User: The target is 3-oxo-tetronate 4-phosphate decarboxylase from Eubacteriales: MQIDKDAVREILLVAKRLDEKQLLNAVEGNISIKRGGLIYVTPSAKNKAFLTEEMIAVTDLEGNQIGGTLKATSELRLHVLTYQMREDIGGIVHAHPSYLTAHAVCGRPVETRAYPEMMFKYGRIEVAGYGRPGTDDICRDLGPILKHSNVALLENHGAIAVGPDAIEAMNNMEAAEAIAKVLTISKLVGTQKDLPEEECRHLLSQHEEQQVTFR

The starting design is a 64-residue minibinder: GYWITDEGKEFLKSEGFNAIETKEQPQFIRFIDIDDPDFTFVFQAEAFKKSEALKELRPYLVEQ

Computed backbone of the complex, before any changes:
């Protein structure tokens, strides 16, 4: 039996950080870690900033809960199925941050020709088609997207970010939201000044050359 | 609630944990990390009958 206390403590750290950055809304959002043949995941209906170690749910890789004093997140199936899409995923953050969620509600990917950091780092943050929350349909389009990305929008729902651990998944969620915010606000400031076509092609090809998988 | 046999408690010690049983919350079984007594891991007692992840512990747990 492999019990990983550091996974539990990492979830608590990430939950607190996301709450401090206002990337979680009260009891919304959920965080998980896959480690040692188990999934450690935040419970349902709790403010993530006030979680304790024993509240963290533990399931097998199929989502059958074996530990924690509270019921696992109602969105547990999203995490379980996402881990099955790529063996290298070790951490998942699902949240409803305002700017990414606005794109998801509009069915609009996050993309630009005017912001090199976005183009180089993320290329295009795609939208997975709508699936009823709490069903496997939420993951129908997610597999193909995650072959080429570590962040995706869930249409009419929110966003999901993955990493080799929950800290890196959190980093991806924070960065993607910050970028979406800049792109949204810039349209209120004025007309985005697109980079020359050749520069855009260069930045996007550099992104495509990067490995998505964690090694 | 669940009861851990003396053999089960010794098995858990070899894995680095002390088992704690509480009558107030018999649906839970708690393990304290021997080297880090601030860490407590909680299992749901009813999961032991079905979980492959807990199969090594199953022989040492008795339902009361």
């Amino acid at each position: 039996m492999q019990i990983d206390k550091d996974a539990v403590r990492e979830i608590l750290l990430v939950a607190k950080r996301l709450d401090e950055k206002q990337l979680l809304n009260a009891v919304e959002g959920n965080i998980s870690i896959k480690r040692g043949g188990l999934i450690y995941v935040t419970p349902s209906a709790k403010n993530k900033a006030f979680l304790t170690e024993e509240m963290i749910a533990v399931t097998d890789l199929e989502g059958n809960q074996i530990g924690g004093t509270l019921k696992a997140t109602s969105e547990l199936r999203l995490h379980v199925l996402t881990y099955q899409m790529r063996e290298d995923i070790g951490g998942i953050v699902h949240a409803h941050p305002s700017y990414l969620t606005a794109h998801a509600v509009c069915g609009r990917p996050v993309e630009t020709r005017a912001y090199p950091e976005m183009m180089f780092k993320y290329g295009r943050i795609e939208v997975a088609g709508y699936g009823r929350p709490g069903t496997d349909d939420i993951c129908r389009d997610l597999g193909p997207i995650l072959k080429h990305s570590n962040v995706a929008l869930l249409e009419n729902h929110g966003a999901i970010a993955v990493g080799p651990d929950a800290i890196e998944a959190m980093n991806n969620m924070e960065a993607a939201e910050a970028i979406a915010k800049v792109l949204t606000i810039s349209k209120l400031v004025g007309t985005q000044k697109d980079l020359p076509e050749e520069e855009c092609r260069h930045l996007l090809s550099q992104h495509e050359e990067q490995q998505v998988t964690f090694r | 609630g669940y009861w851990i046999t003396d053999e089960g408690k010794e098995f858990l010690k070899s894995e680095g944990f002390n088992a704690i049983e509480t009558k107030e919350q018999p649906q839970f079984i708690r393990f304290i990390d021997i080297d880090d007594p601030d860490f407590t891991f909680v299992f749901q007692a009813e999961a032991f009958k079905k979980s492959e992840a807990l199969k090594e512990l199953r022989p040492y747990l008795v339902e009361q």

Where does it sit on the target?

Advisor: It covers the target's N-terminal stretch from M1 to R9, the helical residues E53 and E54, and the loop from Q65 to T69. Binder strand residues V42 and Q44 form backbone hydrogen bonds with that loop. All structures and changes in binding here are computed predictions, not measurements. Each variant is compared with the template, meaning the best design so far.

User: What does L54Y do to the binder?

Advisor: It scores below the template. Binder L54 lies in a loop against target M1 and I66. Tyrosine may be too bulky or polar there, though the variant has no reliable pose to confirm that.

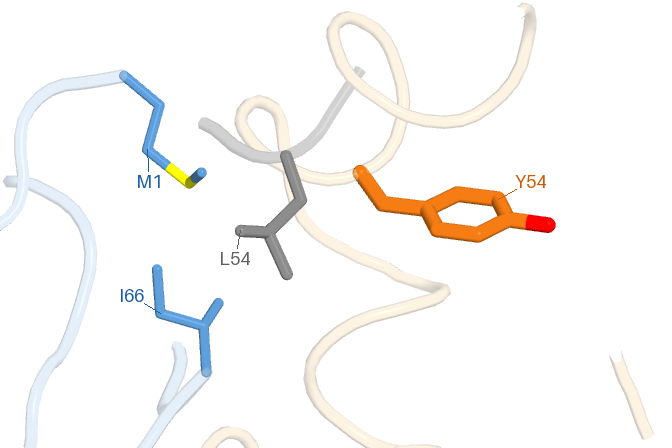
L54Y beside target M1 and I66, with the old side chain gray, the new one orange and target residues blue. Only one of the repeated predictions is pictured each time, with dashes for its possible hydrogen bonds; a bond that most other predictions lack is treated as absent in the text.

User: What about E56F?

Advisor: It is predicted to be deleterious. E56, in the binder's third helix, only grazes target M1. The phenylalanine's placement is uncertain, and so marginal a contact does not explain the loss.

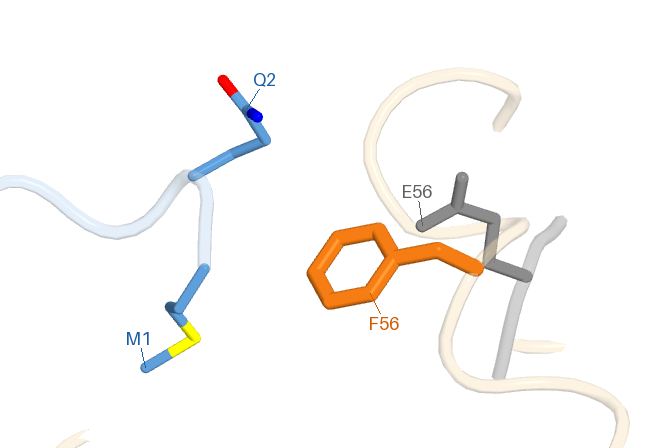
E56F with target M1 and Q2.

User: And E56Y, at the same position?

Advisor: That also comes out behind in the prediction, again without a dependable pose. Both aromatic replacements remove a negative charge, so the position may prefer a charged, flexible side chain to a ring.

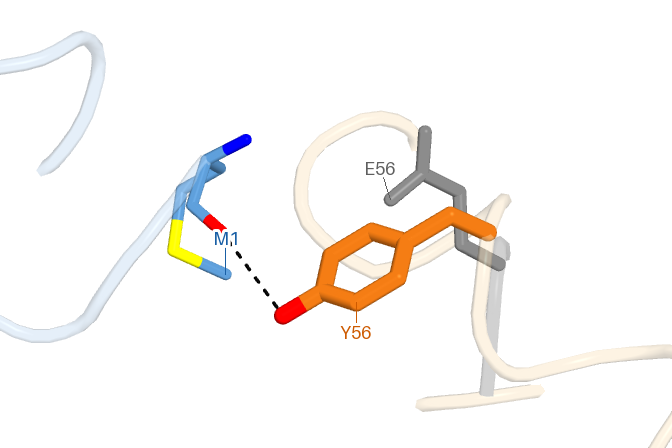
E56Y with target M1.

User: How does Q44A fare?

Advisor: It is predicted to diminish binding. Binder Q44, in the fourth strand, lies along target Q65, I66 and G67 and hydrogen bonds to the backbone of G68. The new contacts are uncertain, but alanine could still pair its backbone with target I66, which suggests that the glutamine side chain itself matters.

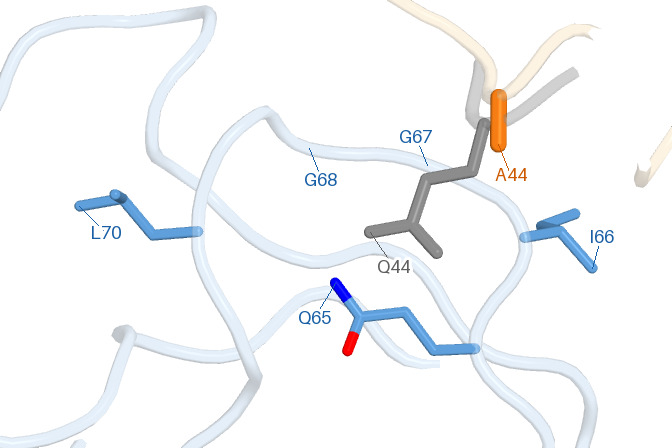
Q44A with target Q65, I66, G67 and G68.

User: What happens with A47D?

Advisor: The variant scores below the template. A47, in the binder's second helix, rests against target I66. No trustworthy pose emerges, but pressing a charged carboxylate against isoleucine would probably be costly.

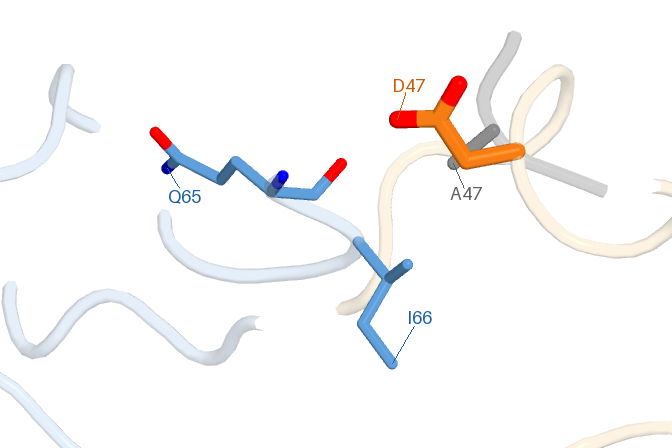
A47D with target Q65 and I66.

User: And F31R?

Advisor: It is predicted to be deleterious. F31, in the binder's third strand, contacts target M1, a natural pairing of aromatic ring and methionine. Arginine cannot be placed with confidence, and its charge plausibly suits that nonpolar neighbor less well.

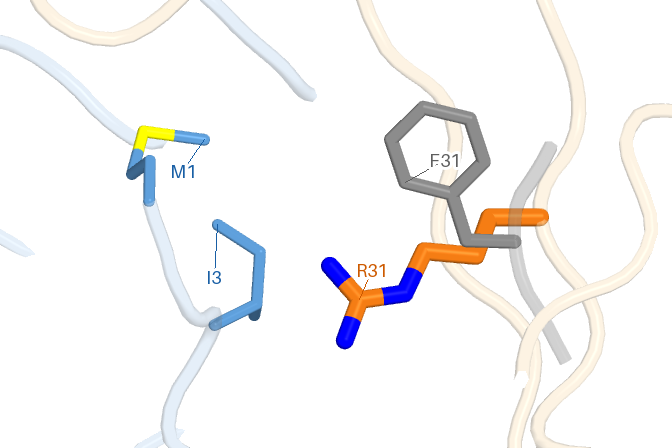
F31R with target M1 and I3.

User: What does the combination F28L/D36L/V42I do?

Advisor: It comes out behind in the prediction. Binder F28 touches target T69, binder D36 forms salt bridges with target K5 and R9, and binder V42 sits against target E54 and T69. Leucine cannot make those salt bridges, but with simultaneous edits and an unresolved pose, no single change can be blamed.

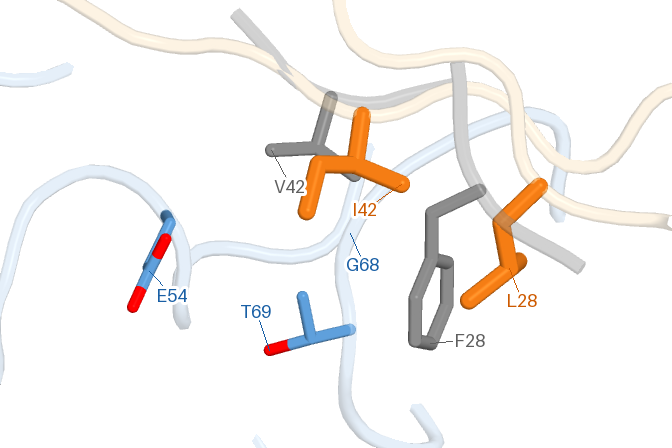
V42I and F28L with target E54, G68 and T69.

User: How about F17V/V42Y/A47W?

Advisor: This set is predicted to diminish binding. It shrinks binder F17, which covers target I3, and puts large rings at binder positions 42 and 47, facing target T69 and I66. Lost packing and crowding are both possible, though the new arrangement is unclear.

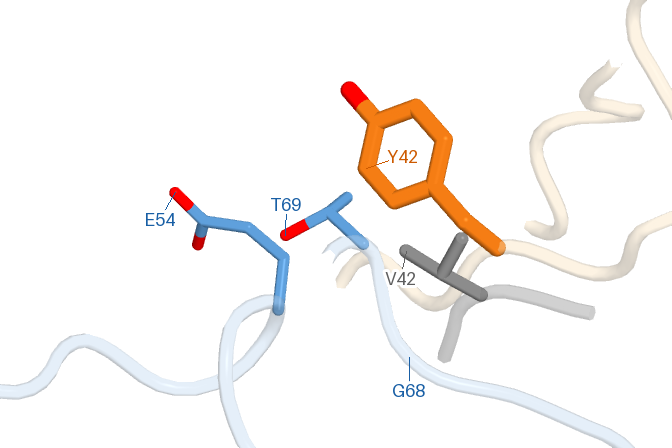
V42Y with target E54, G68 and T69.

User: What does D33P do?

Advisor: It is predicted to boost binding, and the variant becomes the template. D33, in the binder's third strand, gives up its salt bridge with target K5, and the proline makes no consistent target contact. However, binder D35 now pairs with K5, and binder F31 gains contact with target I3. Proline restricts the backbone, so it may help by positioning its neighbors.

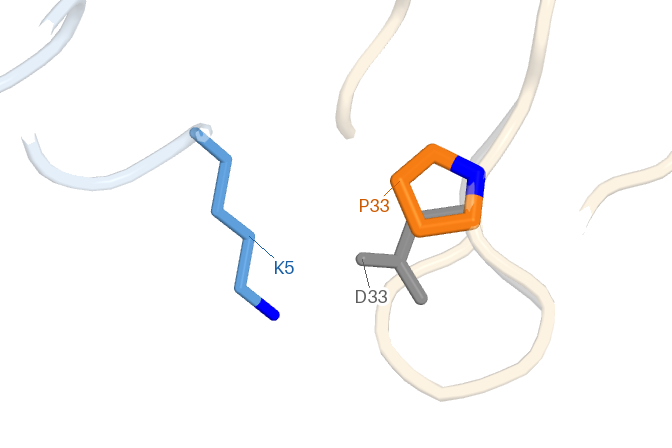
D33P with target K5.

User: And F39Q on that template?

Advisor: It scores below the template. Binder loop residue F39 lies against target K5, V8, R9 and E53. Glutamine keeps R9 and E53 and hydrogen bonds to the K5 backbone, but loses V8, while binder D36 stops packing against K5. Binder T40 and E56 gain hydrogen bonds to target E53 and M1, respectively. The added polar contacts apparently do not make up for losing a hydrophobic side chain.

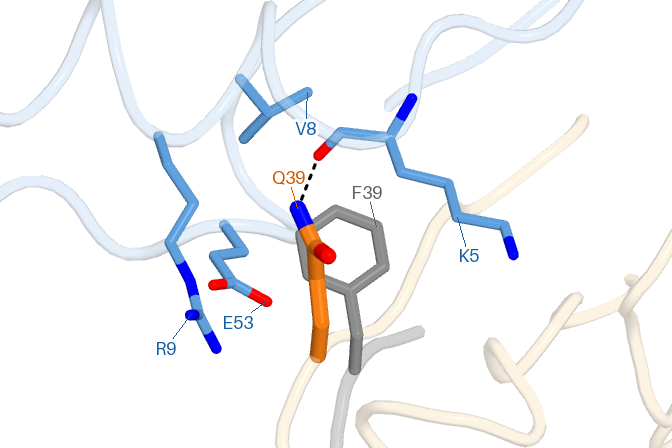
F39Q with target K5, V8, R9 and E53.

User: What about F48L?

Advisor: It comes out far ahead in the prediction and joins D33P in the template. Neither residue at this position in the binder's second helix touches the target consistently. The gains appear in its first helix, where L12 and E15 now meet target M1, and E15 hydrogen bonds to the M1 backbone. The smaller side chain may let the binder repack and bring that helix closer.

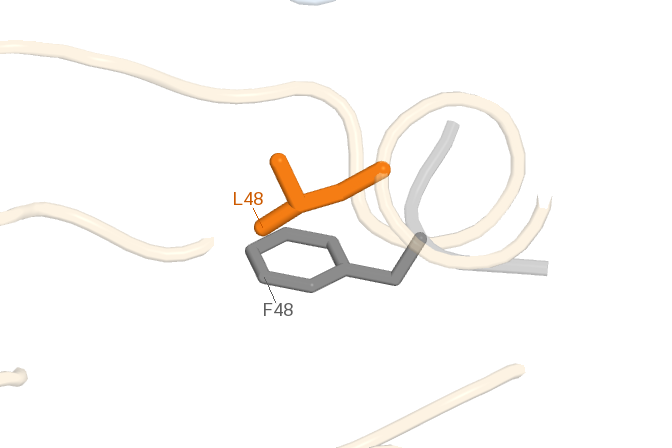
F48L, with no target residue near enough to be drawn.

User: How does V42L/Q44Y/S51Y fare?

Advisor: It is predicted to be strongly deleterious. Binder V42 and Q44 pair with the backbones of target G68 and I66, while binder S51 only brushes I66. Larger side chains may disturb that pairing, but the variant has no reliable pose and the edits' effects cannot be separated.

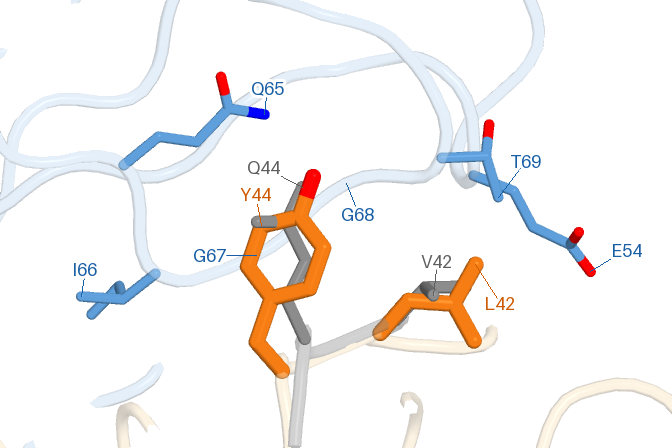
Q44Y and V42L with target E54 and Q65 through T69.

User: What happens with F41I?

Advisor: It is predicted to be neutral, so the template stays. F41, in the binder's fourth strand, contacts target I3, D4 and K5, whereas isoleucine contacts K5 and V8. Binder P33 gains target K5 and binder Q44 gains target G67, but target M1 loses its hydrogen bond from binder E15 and its contact with binder F17. The changes seem to cancel.

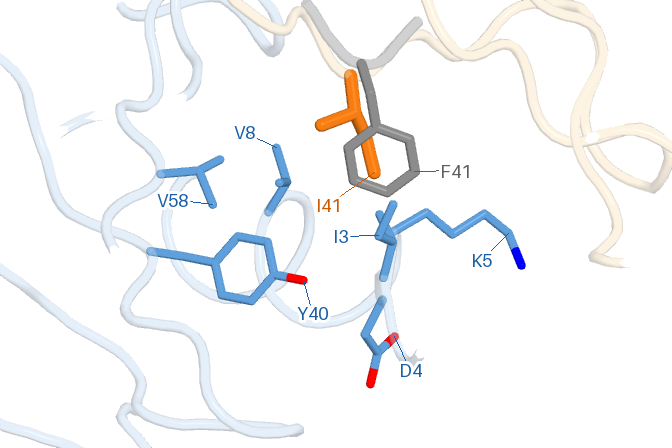
F41I with target I3, D4, K5 and V8.

User: And F39L/F41I/K55P?

Advisor: The combination is predicted to be beneficial, and all three edits enter the template. Binder L39 keeps target K5, R9 and E53 but releases V8, which binder I41 now covers. Position 55, in the binder's third helix, has no consistent target contact before or after. The shifts seen with F41I recur, binder A53 reaches target D60, and binder D36 loses its packing against K5. Since F41I alone is neutral, the gain presumably needs F39L, K55P or some interplay among the edits.

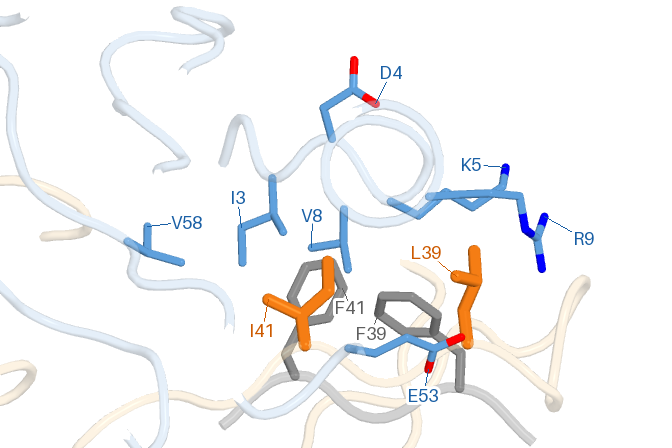
F39L and F41I with target I3, K5, V8, R9 and E53.

User: What does D36E/A53E/L57P do?

Advisor: It scores far below the template. Binder D36 forms a salt bridge with target R9 near the like-charged D6, binder A53 touches target D60, and binder L57 rests on target M1. The glutamates could be repelled by those aspartates, and proline could distort the binder's third helix. Without a dependable pose or separate variants, these remain guesses.

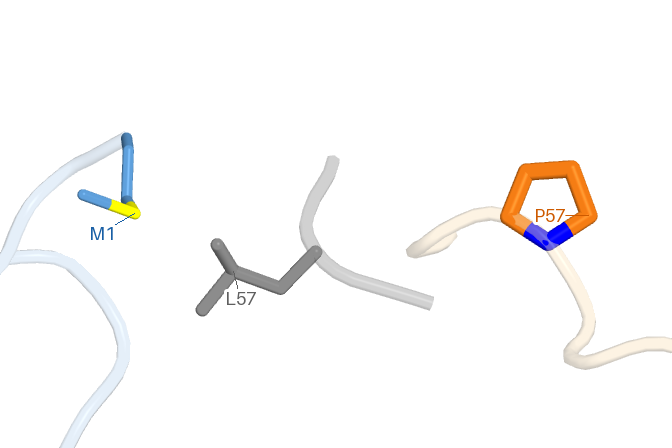
L57P with target M1, the variant laid onto the template's pose.

User: How about Q44P?

Advisor: It is predicted to diminish binding sharply. Proline only skims target I66 and G67, and the glutamine's hydrogen bonds to I66 and G68 are gone. Binder F28 and V42 also lose packing against target T69 and G68, respectively. Contacts regained at target M1 and K5 do not compensate. Proline lacks a backbone NH, which probably undermines the strand's pairing with the target loop.

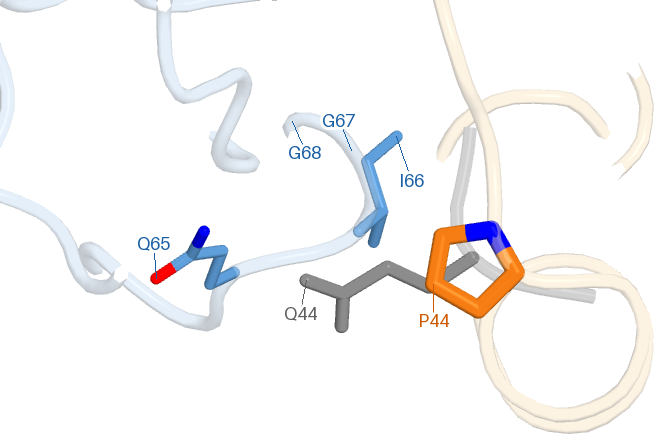
Q44P with target Q65, I66, G67 and G68.

User: And A47N?

Advisor: It comes out far behind in the prediction. Binder A47 still sits against target I66, and the asparagine's placement is uncertain. Since asparagine is uncharged, this result and A47D together suggest a problem of size or polarity beyond charge alone.

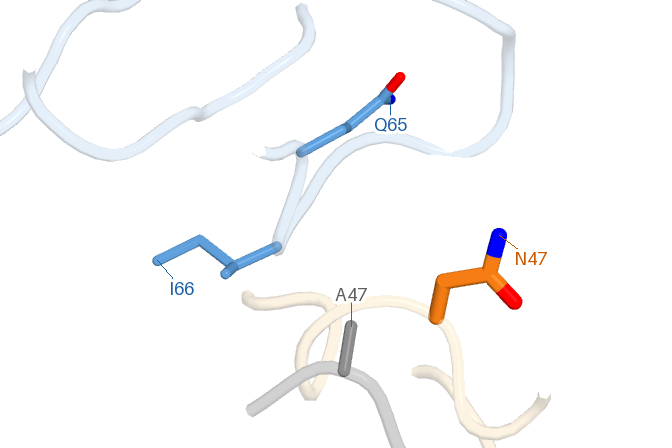
A47N with target Q65 and I66, the variant laid onto the template's pose.

User: Which design is best overall?

Advisor: The one carrying D33P/F39L/F41I/F48L/K55P, which scores far above the start and has a confidently predicted interface.

Its sequence is: GYWITDEGKEFLKSEGFNAIETKEQPQFIRFIPIDDPDLTIVFQAEALKKSEALPELRPYLVEQ

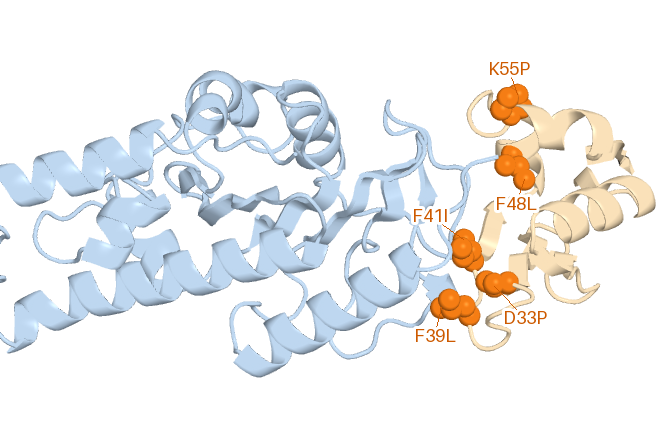
The whole final complex, with the target pale blue, the binder pale orange and side chains that differ from the start as orange spheres.

User: What does this target want from a binder?

Advisor: The predictions favor a binder strand paired with the backbones of target I66 and G68, with valine at binder position 42, glutamine at 44 and a small alanine nearby at 47. They favor hydrophobic cover for target M1 and I3, supplied by binder L12, F17, F31, F43, L54 and L57, and nonpolar side chains at binder 39 and 41 around target K5 and V8. Binder R30, D35 and D36 add charges complementary to target E54, K5 and R9. Proline at binder 33 and especially leucine at 48 appear to help indirectly.

On the binder, the predictions argue against alanine and particularly proline at 44, larger polar residues at 47, arginine at 31, glutamine at 39, tyrosine at 54 and aromatic rings at 56.